Editing a minibinder against an ArsR family regulator

The target, an ArsR family transcriptional regulator from Actinomycetes: MTTIDPGDHEARLARLEAAVFARPADDDTTTERPDDVPSAAAAGDADTFWALRGLQQRTAELEHGAVLFTGSVVAGGGPVQWQYARATDDLLALGDDPDAAESAGSGPLATAASRLAAIGSPVRLQLLLAVANGTSALADLGELDGIGTTGQVYHHVRVLTAAGWLQPAGRGRVAVPPMRLVPLLVAVAAME

The starting design, a 63-residue minibinder: MRIRLKLVAPDPTPEAQREARLLREIAERLATPGSSVTVNRDPFGRDEDGKRIFVVEIIIDND

Folding the sequences together gives this model.
């Protein structure tokens, strides 16, 4: 495992700041070939920040910005494609819901918490990712290293199914619902 | 079989956001194992006249 050198990290941050501060560009629409130098910032930044720039342009009027996630995935089933945006203020307002005390256990925040709790176990997450990767038979899931007894596998499957992460997919088989695949992968990637 | 669910509202009001959640819940029940799905939730859209719109569109292909 390699530790990142702090001085190297700061040098990279300084380069990013310089690129952001590069004013104006150039309105240099050169018809002649310039002698060569496409700006390294222009070439690298355009490819590097392709998704972020698009989000910023679309949300330039929002004081507090937005969150976007997207996925284009083929794993264990048909293709799944997501583009999903939320304004920052709308997400943060979930914590201020005036009906939260009266809706305890049934509102959007409680639903999100229940789904997170179901995958907050290393064994259940291992099982769920194996299903997402194409292992659908309960018998095959029972052979995963460290997964536990047959009875424990059935327990984990029931917990995941009740939280909506799994659904039946034929006799003795389960699958990740197509509407949950990209959210699952985004959640895992975000928790690295 | 191809199913298209779509919501268009002028703003992401609390009511429009509740309808979007319902639309997503309906889609979760309709999509069968192995289906292809395409999901777009875009509260920052613009219509042909440049007015802000909130679009949620879910396409399910249960082939």
């Amino acid at each position: 495992m390699t530790t990142i050198d702090p001085g190297d990290h700061e040098a990279r941050l300084a380069r990013l700041e310089a690129a952001v501060f590069a004013r104006p560009a150039d309105d240099d629409t050169t018809t002649e070939r310039p002698d060569d130098v496409p700006s390294a910032a222009a070439a690298g930044d355009a490819d590097t920040f392709w998704a972020l720039r698009g989000l910023q342009q679309r949300t330039a009027e929002l004081e507090h910005g937005a969150v976007l996630f997207t996925g284009s995935v083929v794993a264990g089933g048909g293709p799944v494609q997501w583009q999903y945006a939320r304004a920052t203020d709308d997400l943060l307002a979930l914590g201020d819901d005036p009906d939260a005390a009266e809706s305890a256990g049934s509102g959007p925040l409680a639903t999100a918490a229940s789904r997170l709790a179901a995958i907050g176990s290393p064994v259940r997450l291992q099982l769920l990712l194996a299903v997402a990767n194409g292992t659908s038979a309960l018998a095959d899931l029972g052979e995963l290293d460290g997964i536990g007894t047959t009875g424990q596998v059935y327990h984990h499957v029931r917990v995941l199914t009740a939280a909506g992460w799994l659904q039946p997919a034929g006799r003795g088989r389960v699958a990740v619902p197509p509407m949950r695949l990209v959210p699952l992968l985004v959640a895992v990637a975000a928790m690295e | 079989m191809r199913i298209r669910l779509k919501l268009v509202a002028p703003d992401p009001t609390p009511e429009a956001q509740r309808e979007a959640r319902l639309l997503r819940e309906i889609a979760e029940r309709l999509a069968t194992p192995g289906s292809s799905v395409t999901v777009n939730r875009d509260p920052f859209g613009r219509d042909e006249d440049g007015k802000r719109i909130f679009v949620v569109e879910i396409i399910i292909d249960n082939d």

The binder's second strand pairs with the target's P79 to A85 stretch, extending a sheet. Its first helix lies against the target's W82, Y84 and M179, and the loop after its second strand reaches toward the target's T59, L62 and A87. All structures here are computed, and each edit's effect comes from interface scores rather than experiment.

Trial 1. Problem: What happens when R41E reverses a charge in the binder's second strand? Solution: The variant underperforms the starting design in silico. R41 lies against the target's Y84 and R86, and its side chain hydrogen-bonds to the backbone of A85. Glutamate keeps the strand pairing but loses that bond and the R86 contact. Removing a like charge beside R86 looks attractive, but apparently does not make up for the shorter side chain.

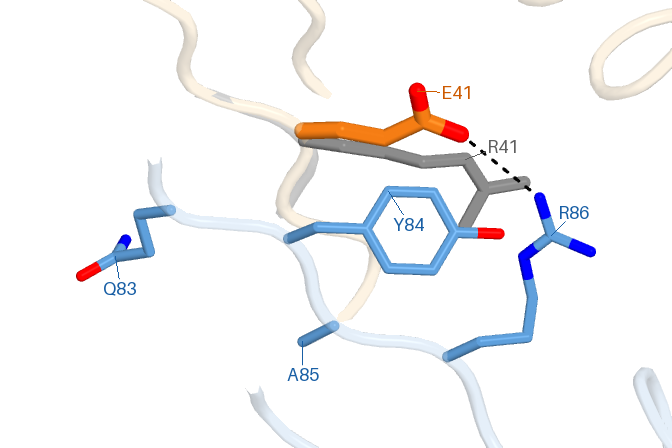
R41E beside target Q83, Y84, A85 and R86, with the old side chain gray, the new one orange and target residues blue. The close-ups each come from a single predicted structure, whose polar contacts are dashed; the text follows the consensus of the predictions, so the two can differ.

Trial 2. Problem: How does P12Y/P33S/R52Q, changing two loops and the fourth strand, fare? Solution: It is level with the running best by the score. Y12 gains a hydrogen bond to the target's D90, but S33 only grazes the target's Q167 and A169, where proline rested, and Q52 gives up the salt bridge to target E61. Gains and losses may cancel.

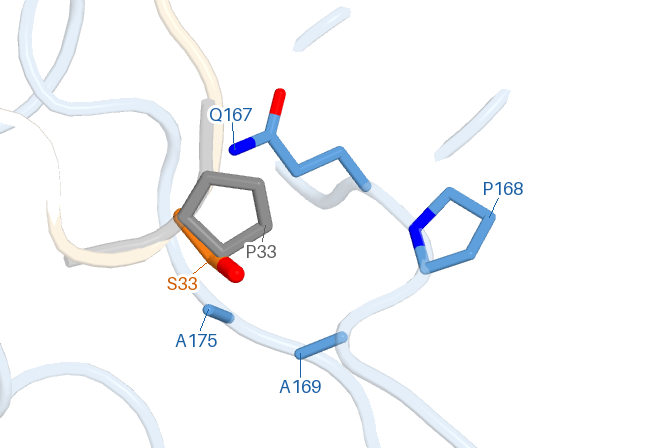
P33S near target Q167, P168, A169 and A175.

Trial 3. Problem: What follows from A27I/V39F/F44V, in the first helix, the second strand and the next loop? Solution: The design is inferior by the score, and no reliable binding arrangement is predicted. The binder's A27 and V39 both met the target's M179, while F44 spanned a patch including target L62, A66 and A87. Crowding around M179 or underfilling that patch could be responsible, but the edits cannot be judged separately.

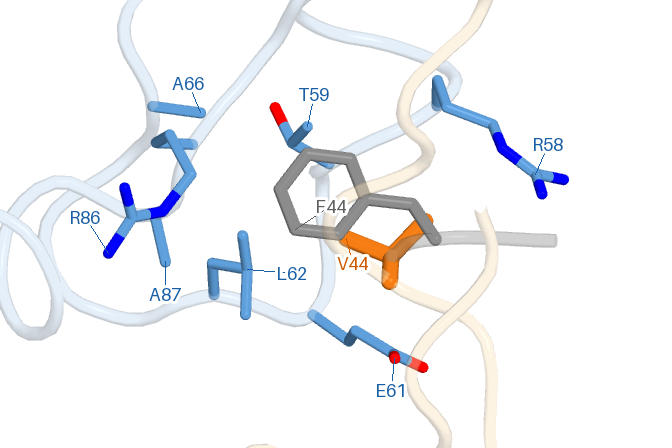
F44V with target R58, T59, E61, L62, A66, R86 and A87.

Trial 4. Problem: Does adding a side chain to the third strand, with G45S, matter? Solution: The design holds even in silico. Glycine and serine both only skim the target's R58, so this position seems peripheral. Elsewhere, the binder's E28 loses its salt bridge to target R115 without evident cost.

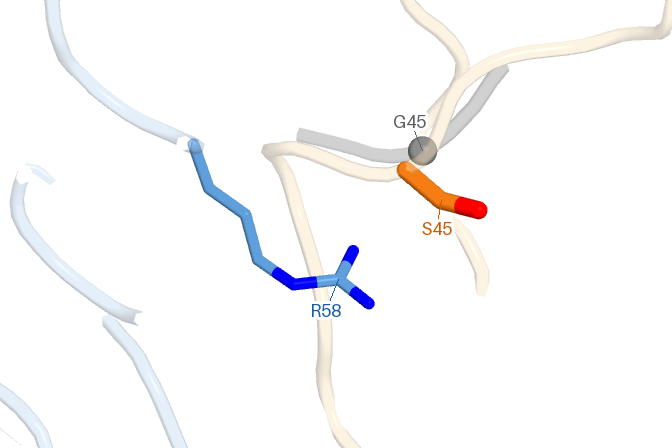
G45S near target R58.

Trial 5. Problem: What does R41K, which keeps the positive charge, do? Solution: Lysine is inferior to arginine by the score. It still meets the target's Y84 and R86, and trades the side-chain bond to the A85 backbone for one to Y84. These similar contacts explain little, though lysine may cover the surface less well than arginine's broad, flat tip.

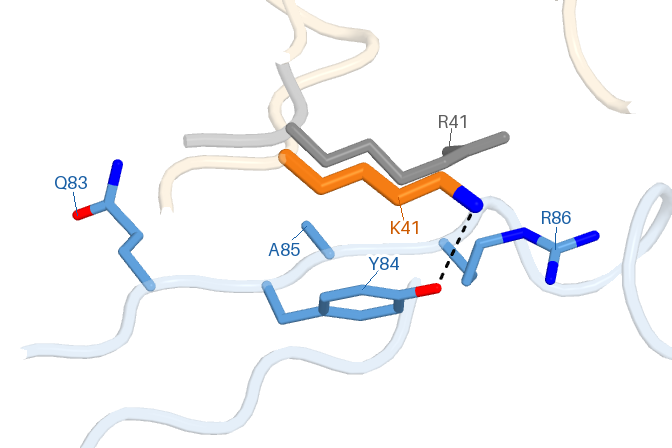
R41K beside target Q83, Y84, A85 and R86.

Trial 6. Problem: How is the extra hydroxyl of F44Y received? Solution: By the score, little changes. Tyrosine keeps the loop's contacts with the target's R58, T59, L62 and A87, while losing those with A66 and A85. This partly hydrophobic patch seems to accept either aromatic ring.

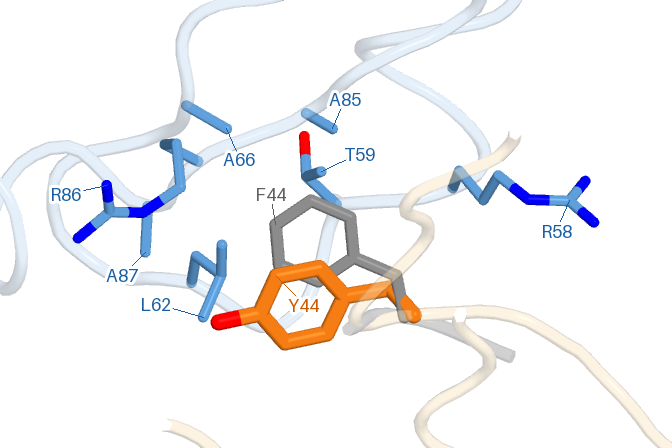
F44Y among target R58, T59, L62, A66, A85, R86 and A87.

Trial 7. Problem: What comes of P33Q, in the loop before the second strand? Solution: It ties with the running best in silico. Proline touched the target's Q167 and A169, whereas glutamine touches A169 and A175. The binder shifts, and its G34 loses a backbone hydrogen bond to target G78, suggesting that this end of the interface has some play.

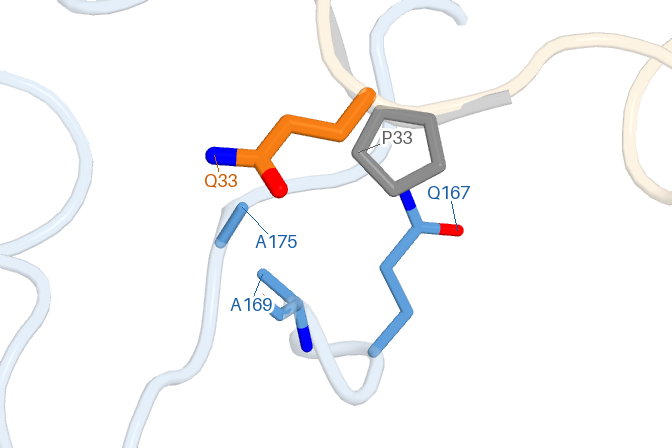
P33Q near target Q167, A169 and A175, with the old binder laid onto the new pose.

Trial 8. Problem: What is the effect of E28Q, which removes a charge from the first helix? Solution: The variant is comparable by the score. Salt bridges to the target's R115 and R180 give way to a hydrogen bond with its G164 backbone and contacts with P177 and R180, while M179 stays in reach. The new interactions may compensate for the lost charge pairing.

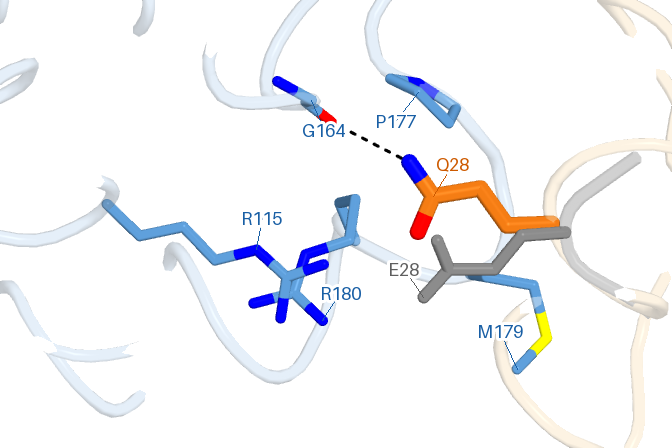
E28Q with target R115, G164, P177, M179 and R180.

Trial 9. Problem: Where does R24Y/A27L/S36Q, in the first helix and second strand, leave the design? Solution: It neither outperforms nor underperforms in silico. R24 touched the target's W82 and hydrogen-bonded to Y84, close to the like charge of R180. Y24 lies against W82, Y84 and M179 and bonds to the M179 backbone. However, L27 largely loses alanine's contact with target M179, and Q36 simply keeps serine's with target P79. Any benefit at position 24 may be masked.

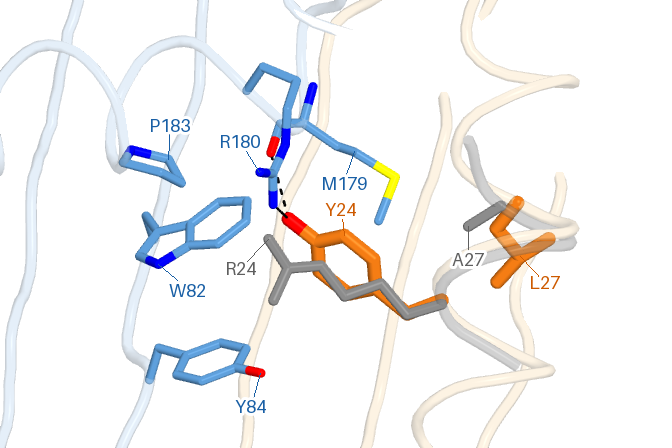
R24Y and A27L with target W82, Y84, M179, R180 and P183.

Trial 10. Problem: What happens when G34N replaces a loop glycine? Solution: The variant outperforms the starting design in silico and becomes the running best. Oddly, the backbone hydrogen bond to the target's G78 disappears, and asparagine hardly reaches that residue. The binder's P33 and T38 gain contacts with target A175 and Q81, but both gains also appeared in trial 9. The contacts do not explain the result, and a change in loop shape is only a guess.

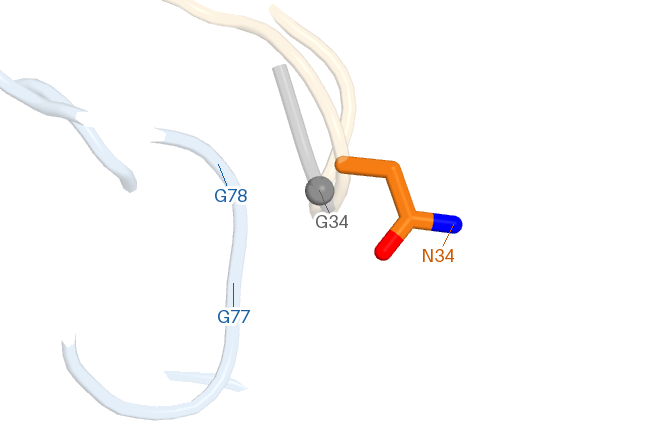
G34N near target G77 and G78.

Trial 11. Problem: How does N34G/S36A/R41Y, which restores that glycine and alters the second strand, compare? Solution: It matches the running best by the score, so N34 stays. G34 only brushes the target's G77 and G78, and A36 settles against target P79. Y41 keeps the strand pairing and covers the target's Y84 and R86 without a like charge, though it loses the side-chain bond to A85. The strand edits may offset the loss of N34.

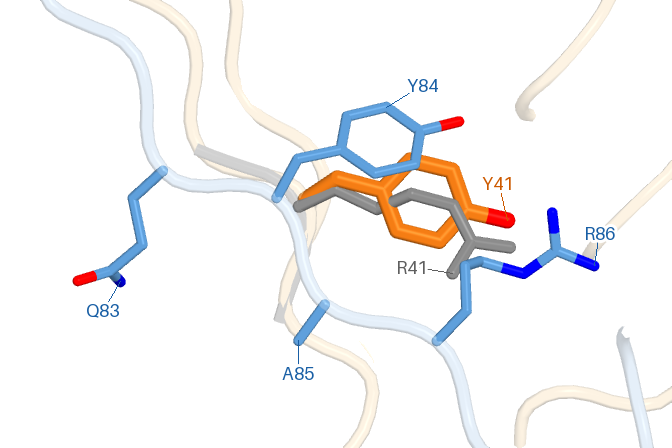
R41Y beside target Q83, Y84, A85 and R86.

Trial 12. Problem: What does R24M do in the first helix? Solution: Methionine is superior by the score and joins N34 in the running best. Here arginine touched the target's Y84 and M179 and hydrogen-bonded to Y84, but sat near R180. Methionine gives up the bond and nestles against W82, Y84 and M179. A flexible, nonpolar side chain probably suits this hydrophobic cluster and avoids repulsion from R180.

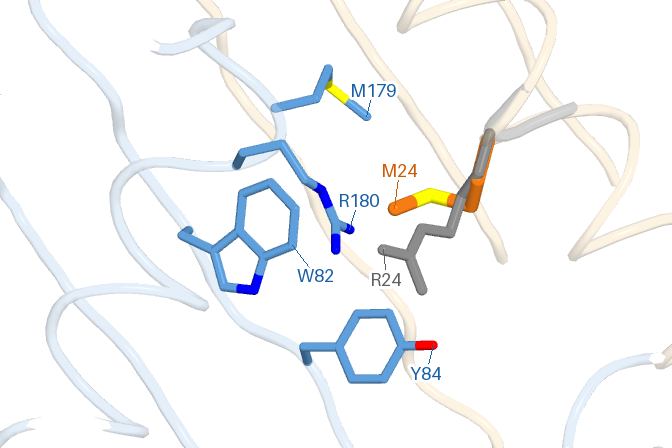
R24M among target W82, Y84, M179 and R180.

Trial 13. Problem: And R21N, one turn earlier in that helix? Solution: In silico it is on a par with the running best. Asparagine scarcely reaches the target's P108, against which arginine lay, and the binder's Q17 loses its contacts with target R86 and D90. This edge of the interface appears forgiving.

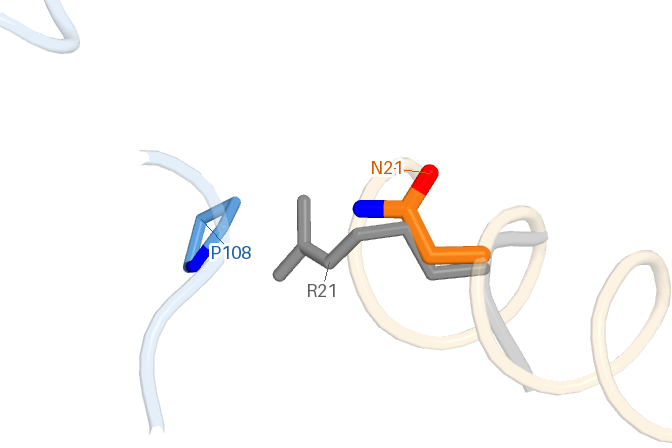
R21N near target P108.

Trial 14. Problem: What results from P12A/L22R/R41Y, in a loop, the first helix and the second strand? Solution: The combination outperforms the running best in silico, and all its edits are carried forward. Position 12 remains marginal to the target's D90, and position 22 makes no lasting target contact. Y41 again covers the target's Y84 and R86 without arginine's charge, while the binder's F44 exchanges target R58 for R86. Tyrosine is a plausible contributor, but it was never tested alone, and the other edits could act through the binder's fold.

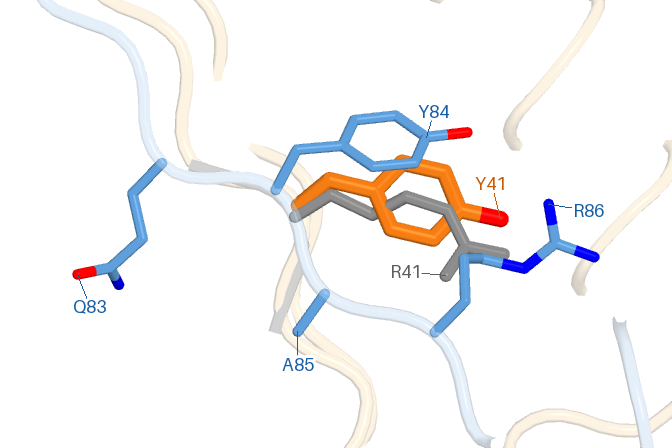
R41Y with target Q83, Y84, A85 and R86.

Trial 15. Problem: What about S35T/S36L/F44I, in the second strand and its flanking loops? Solution: The design is far inferior by the score. T35 stays as peripheral as serine, and L36 gains contact with the target's P79. I44 keeps the target's T59 and L62 and picks up R58, but loses A66, A85, R86 and A87. Losing the ring is the likeliest cause, consistent with trials 3 and 6, though this edit is not isolated.

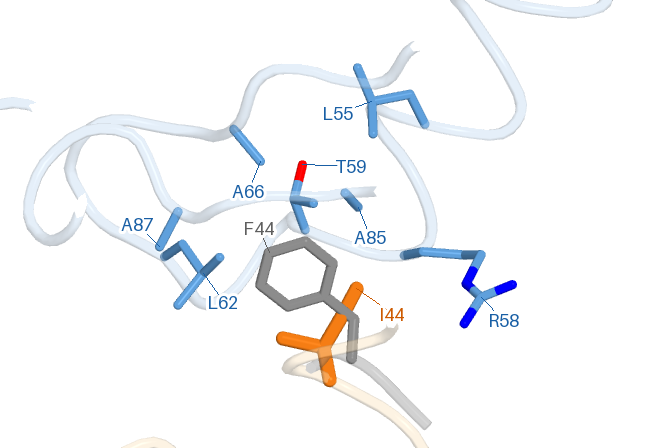
F44I with target L55, R58, T59, L62, A66, A85 and A87.

The overall best comes from trial 14 and carries P12A/L22R/R24M/G34N/R41Y. It is far superior to the start by the score, and its interface is predicted with confidence.

The final design: MRIRLKLVAPDATPEAQREARRLMEIAERLATPNSSVTVNYDPFGRDEDGKRIFVVEIIIDND

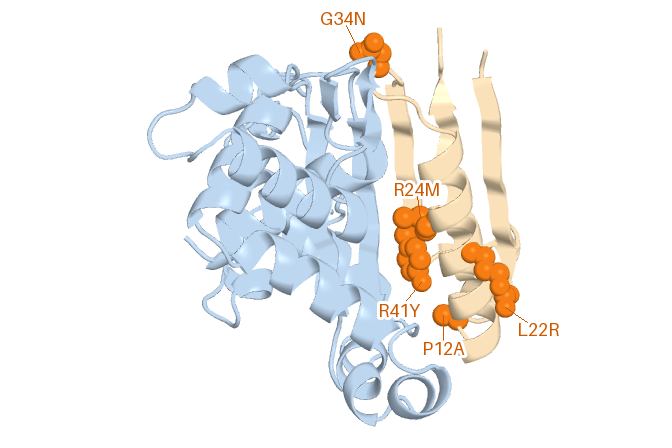
The final complex, with the target pale blue, the binder pale orange and side chains that differ from the start as orange spheres.

The predictions favor a binder whose positions 37, 39 and 41 pair through the backbone with the target's P79 to A85 strand. They favor methionine at binder position 24, against the target's W82, Y84 and M179, and asparagine at 34, for unclear reasons. Position 41 appears to want a large, flat-ended side chain, tyrosine or arginine, over the target's Y84 and R86, and position 44 an aromatic ring by the target's L62 and A87. The binder's E28, R46 and R52 supply salt bridges, although glutamine serves as well at 28, and positions 21, 33 and 45 tolerate the changes tried. The predictions argue against glutamate or lysine at 41 and, less certainly because those edits came in groups, against valine or isoleucine at 44 and added bulk at 27 and 39 together.